Side-chain substitutions in a nanobody against Methanocella arvoryzae UNCMA_09870

The starting design was a 120-residue nanobody (VHH) that sat across a strand and a helix of UNCMA_09870, an uncharacterized protein from Methanocella arvoryzae. All structures and effects on binding described here were computed, so they are plausible estimates and not measurements.

Target sequence: MKEEEIIDAVYQAVVDHIYSVVPAKRIADLDISIGIEGRDLTIDITLVTDRTQEIDQKTIEEAIKVATEKADELMAKND

Starting nanobody sequence: EVQLVESGGGVVQPGGSLRLSCAASGFTISTHSMYWYRQAAGIERELIAAIFKGGLRIYVDSVKGRFTISRDNSENTMYLQMNSLRAEDTGLYYCATPNPEAKSPSDDYWGQGTLVTVSS

With each chain numbered sequentially, not by an antibody scheme, the interface centred on binder residues 52 to 59 in CDR2. Binder Arg57 and Tyr59 paired backbone to backbone with target Arg39, Leu41 and Ile43, along the strand and the loop before it, and Arg57 formed a salt bridge with target Asp40. Binder Phe52 lay against the helix, Leu56 and Ile58 touched both helix and strand, and the backbone of residues 54 to 56 hydrogen-bonded to target Asp72. Farther along the helix, binder Tyr35, Tyr37 and Leu47 covered target Glu61 and Lys65.

Round 1 combined I58W and P105R, and predicted binding was improved. Binder Ile58 had touched target Leu41 and Thr68, whereas the larger tryptophan reached target Ile43 and Ile64, a hydrophobic pair spanning strand and helix. In CDR3, Pro105 had only grazed the target, but arginine formed a salt bridge with target Glu61, despite lying near the positive target Lys58. Either substitution could have supplied the gain. Both entered the working design, the best variant so far and the basis for the next round.

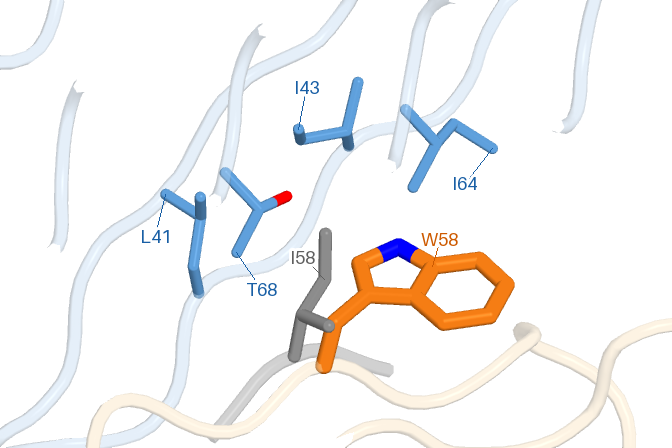
I58W, with the old side chain in gray, the new one in orange, and target Leu41, Ile43, Ile64 and Thr68 in blue. Dashes in these pictures mark polar contacts in a single prediction; the discussion ignores those that don't recur across predictions.

Round 2 tried W58F with R105P and left predicted binding essentially unchanged. Phenylalanine still reached target Ile43 and Ile64 and added Thr42 and Thr68, while proline gave up the salt bridge to target Glu61. An aromatic ring at binder position 58 apparently sufficed without that bridge in this combination. The working design stayed as it was.

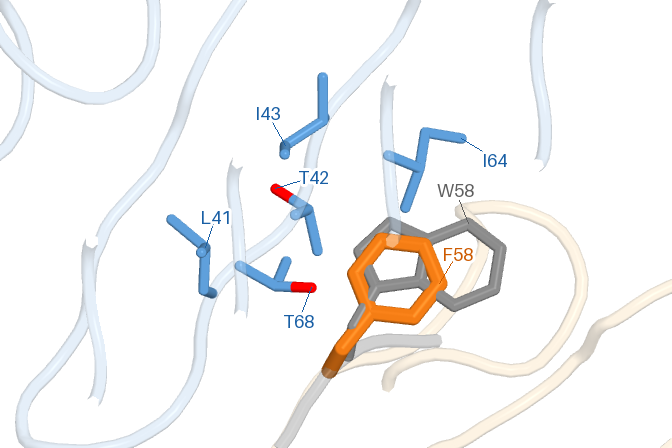
W58F beside target Leu41, Thr42, Ile43, Ile64 and Thr68.

In round 3, Y35Q and K53N together were predicted to be severely damaging. Tyr35, in the binder's CDR1, had rested against target Lys65, while binder Lys53 had only brushed target Glu69 and Asp72. The variant could not be placed reliably, so its contacts could not be read. Losing an aromatic surface against the lysine's hydrocarbon stem was a plausible cause, but the substitutions were not separated. Neither was kept.

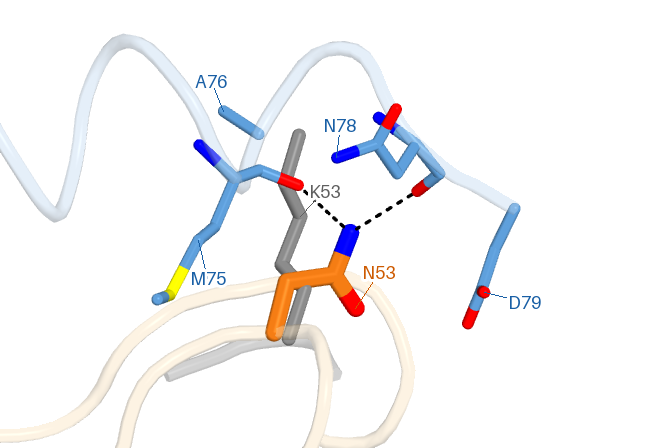
K53N, with the old binder laid onto the new pose, near target Met75, Ala76, Asn78 and Asp79.

Round 4 made the single substitution G54W, and the variant was predicted to bind more tightly. The backbone kept its hydrogen bonds to target Arg39 and Asp72, and the new ring lay across target Asp72, Glu73 and Ala76. The gain probably came from covering helix surface that glycine, having no side chain, left bare. Trp54 joined the working design.

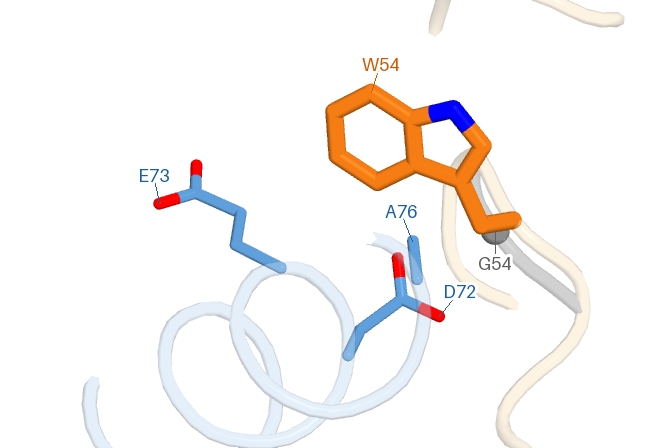
G54W against target Asp72, Glu73 and Ala76.

Round 5 tested W54N, and the predicted effect was strongly negative. Asparagine preserved the backbone bonds, still touched target Asp72 and Ala76, and added a hydrogen bond to Asp72, though it lost target Glu73. A short polar side chain may have covered the helix poorly, but the contacts did not explain so large a drop. Trp54 stayed.

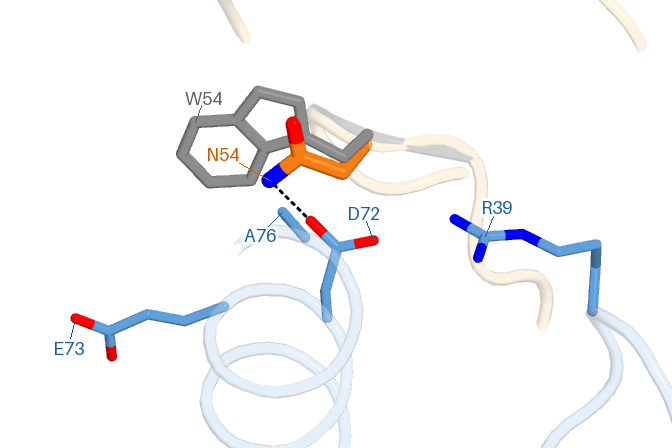
W54N with target Arg39, Asp72, Glu73 and Ala76.

Round 6 paired W54K with L56N, and predicted binding was reduced. Lysine touched target Asp72 and Lys77 and hydrogen-bonded to the target backbone at Glu73 and Met75. Asparagine at binder position 56 bonded to target Asp72 but lost leucine's contacts with target Arg39, Thr68 and Ala71. The backbone bonds from binder Lys53 and Gly55 to target Asp72 also disappeared, suggesting a less well seated loop. The pair was dropped.

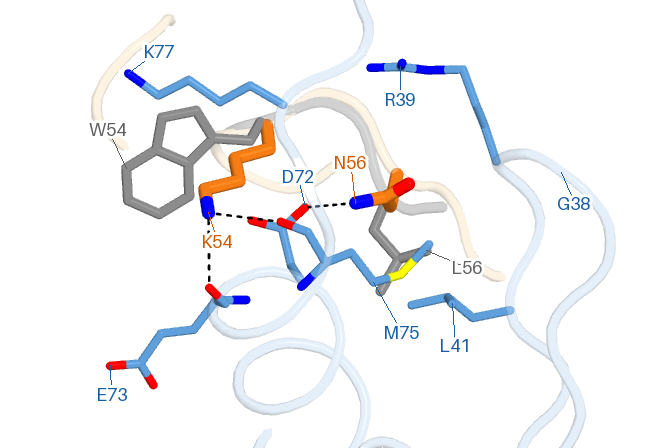
L56N and W54K among target Arg39, Leu41, Asp72, Glu73, Met75 and Lys77.

In round 7, W58F on its own gave a variant predicted to bind worse. Phenylalanine kept target Ile43 and Ile64 and added Thr68, but binder Leu56 lost its contact with that threonine, and binder Lys53 and Gly55 lost their backbone bonds to target Asp72. The larger ring may have helped position the rest of CDR2. Since phenylalanine had been tolerated alongside Gly54 and Pro105, its cost seemed to depend on context. Trp58 was retained.

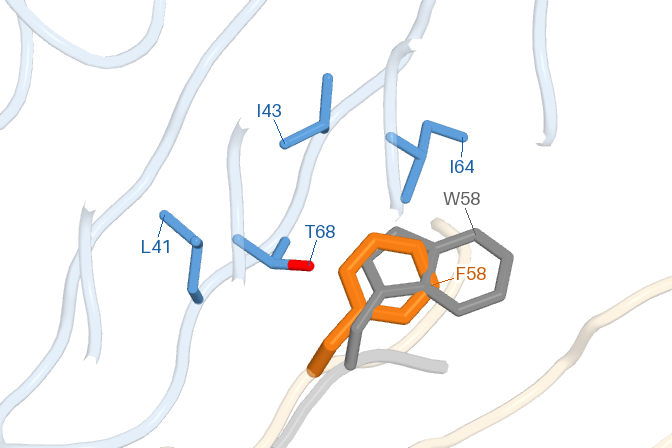
W58F with target Leu41, Ile43, Ile64 and Thr68.

Round 8 introduced W54K and R105P, a pair predicted to be tolerated, with no clear gain. Lysine kept the backbone bonds and lay against target Asp72 and Ala76, its long stem perhaps standing in for the ring. Proline again removed the salt bridge to target Glu61, which suggested that the bridge was dispensable. The working design did not change.

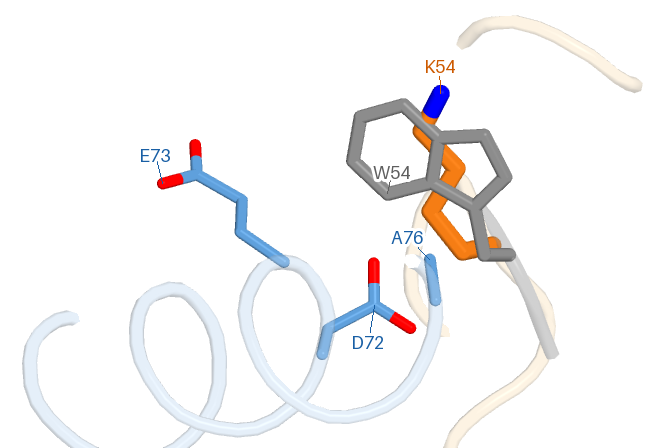
W54K near target Asp72, Glu73 and Ala76.

Round 9 tried G55H, and predicted binding was greatly reduced. Binder Gly55 had hydrogen-bonded through its backbone to target Asp72, and with histidine no trustworthy arrangement of the complex emerged. Glycine fits tight spaces and adopts backbone angles that other residues resist, and either property may have mattered in this turn. Gly55 was kept.

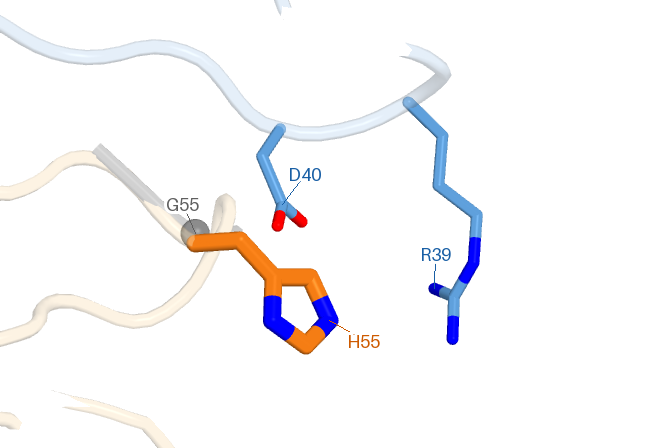
G55H, with the old binder laid onto the new pose, beside target Arg39 and Asp40.

With Y35W and W54K in round 10, predicted binding was about the same. Binder Trp35 rested on target Lys65 as tyrosine had, consistent with either aromatic ring serving there. Binder Lys54 again touched target Asp72 and Ala76, although the backbone bond to target Arg39 was absent. Neither substitution was taken forward from this round.

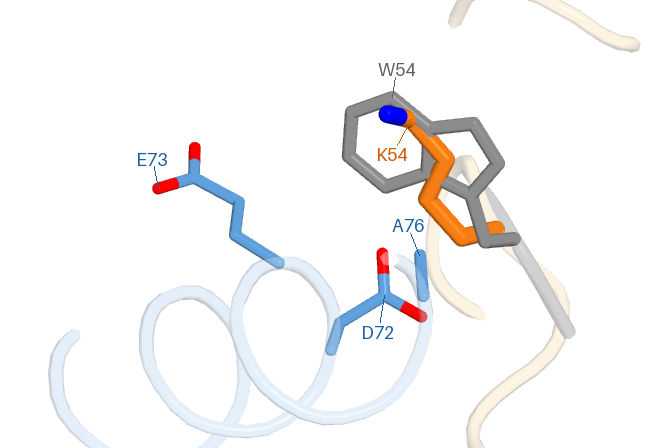
W54K alongside target Asp72, Glu73 and Ala76.

Round 11 combined F52L and L56T, which were predicted to be advantageous. Leucine covered the same target residues as phenylalanine, namely Thr68, Glu69 and Asp72. Threonine gave up much of the packing of binder Leu56 but stayed against target Met75 and added a side-chain hydrogen bond to target Asp72. Binder Trp58 now reached target Thr68 as well. The smaller side chains may have let the loop settle more comfortably, though neither could be credited alone. Both entered the working design.

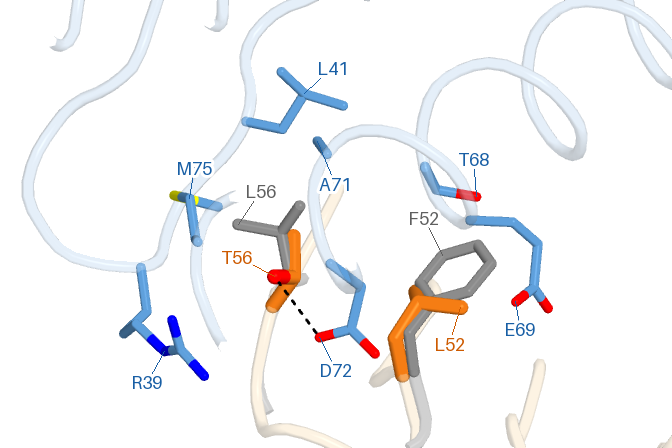
L56T and F52L among target Arg39, Leu41, Thr68, Glu69, Ala71, Asp72 and Met75.

Round 12 tested R57T, and the predicted effect was neutral. The backbone pairing with target Arg39 and Leu41 survived, and a hydrogen bond replaced the salt bridge to target Asp40. A polar partner for that aspartate seemed sufficient, even without a charge. The working design kept Arg57.

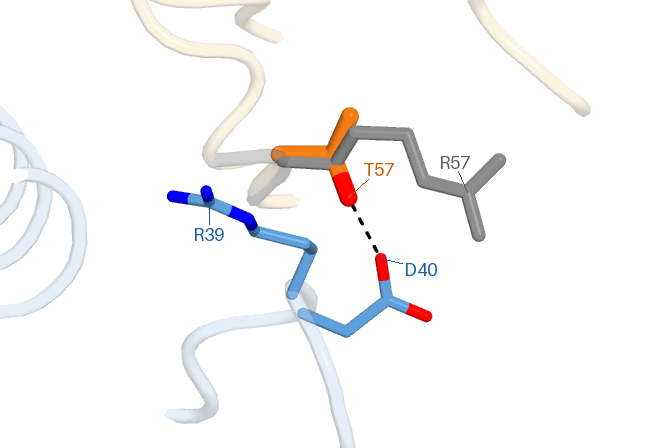
R57T next to target Arg39 and Asp40.

In round 13, the variant carrying Y35E and T56Y was predicted to bind far more weakly. Binder Tyr35 had lain on target Lys65, and Thr56 against target Asp72 and Met75, but the new complex was too uncertain to interpret. Glutamate removed the aromatic surface, and tyrosine may have been too bulky for position 56. Either could have been responsible, and both were discarded.

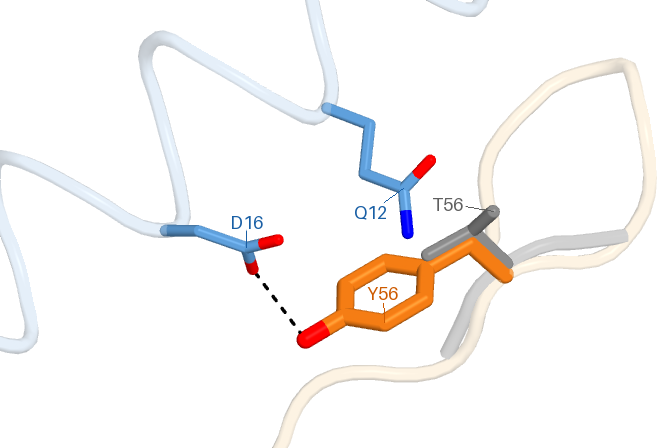
T56Y, with the old binder laid onto the new pose, near target Gln12 and Asp16.

Round 14 made T56D, which left predicted binding roughly unchanged. Aspartate gained a salt bridge to target Arg39 and contact with target Leu41, but it placed a negative charge beside target Asp72, where threonine had offered a side-chain hydrogen bond. Attraction and repulsion plausibly cancelled. Thr56 remained.

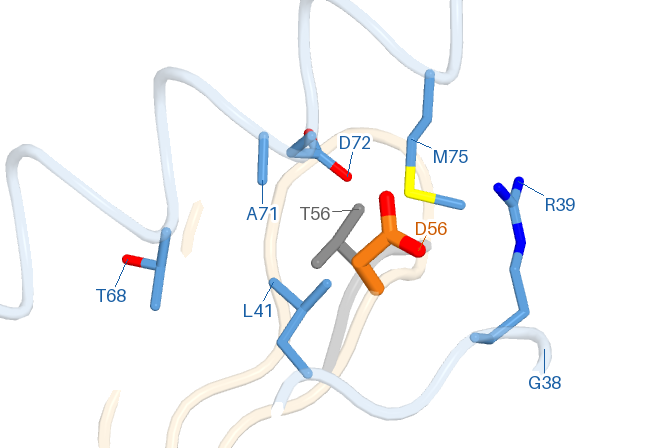
T56D surrounded by target Arg39, Leu41, Thr68, Ala71, Asp72 and Met75.

Round 15 tried W54K alone, and predicted binding was slightly improved. Lysine made the same contacts as tryptophan, with backbone bonds to target Arg39 and Asp72 and packing against target Asp72 and Ala76. Binder Lys53 also regained its backbone bond to that aspartate. A positive charge may have suited this acidic stretch of helix, though the margin was small. Lys54 entered the working design.

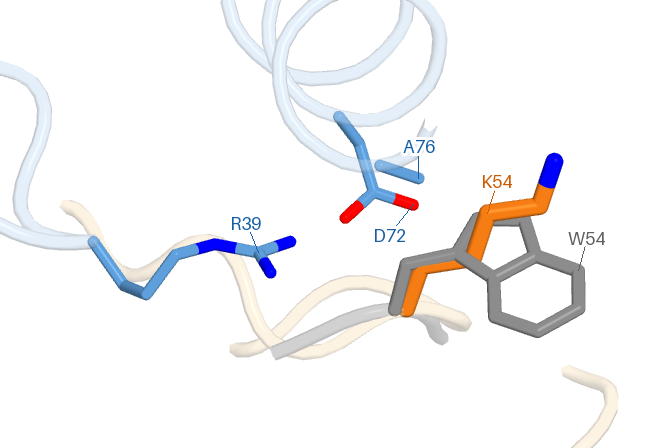
W54K with target Arg39, Asp72 and Ala76.

Round 16 introduced R57Y, and the predicted effect was negative. Tyrosine preserved the backbone pairing but leaned on target Arg39 and no longer engaged target Asp40. Arginine and threonine had both bonded to that aspartate, so losing this polar contact was a likely cause. Arg57 was retained.

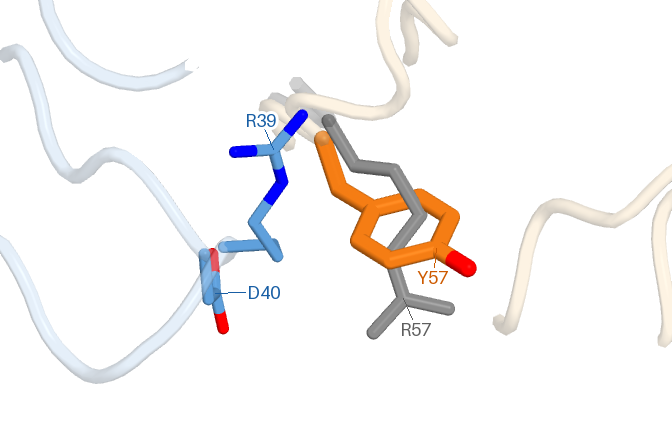
R57Y beside target Arg39 and Asp40.

The best design overall was the working design from round 15, which differed from the start by F52L, G54K, L56T, I58W and P105R. It was predicted to bind far better than the starting design, and its interface was modelled with confidence.

Final nanobody sequence: EVQLVESGGGVVQPGGSLRLSCAASGFTISTHSMYWYRQAAGIERELIAAILKKGTRWYVDSVKGRFTISRDNSENTMYLQMNSLRAEDTGLYYCATPNPEAKSRSDDYWGQGTLVTVSS

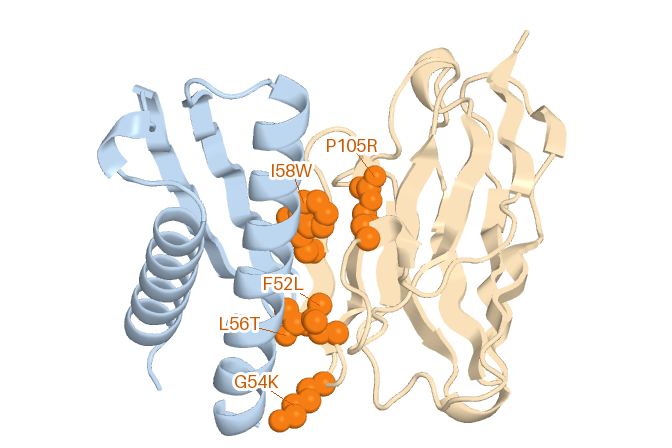
The whole final complex, with the target in pale blue, the binder in pale orange, and the side chains that differ from the start as orange spheres.

For this target, the predictions favored a CDR2 that paired with the strand's backbone and gathered hydrogen bonds around target Asp72. On the binder, they favored tryptophan at 58 to reach target Ile43 and Ile64, a polar partner for target Asp40 at 57, glycine at 55, and a long side chain, lysine or tryptophan, at 54. Leucine at 52 with threonine at 56 did well as a pair, and aspartate was tolerated at 56. Outside CDR2, an aromatic residue at binder position 35 covered target Lys65, the unvaried binder Tyr37 bonded to target Glu61 and Lys65, and the salt bridge from binder Arg105 appeared optional. The predictions argued against asparagine at 54, histidine at 55 and tyrosine at 57. Less certainly, because these came only in pairs, they also disfavored glutamine or glutamate at 35, asparagine at 53, and asparagine or tyrosine at 56.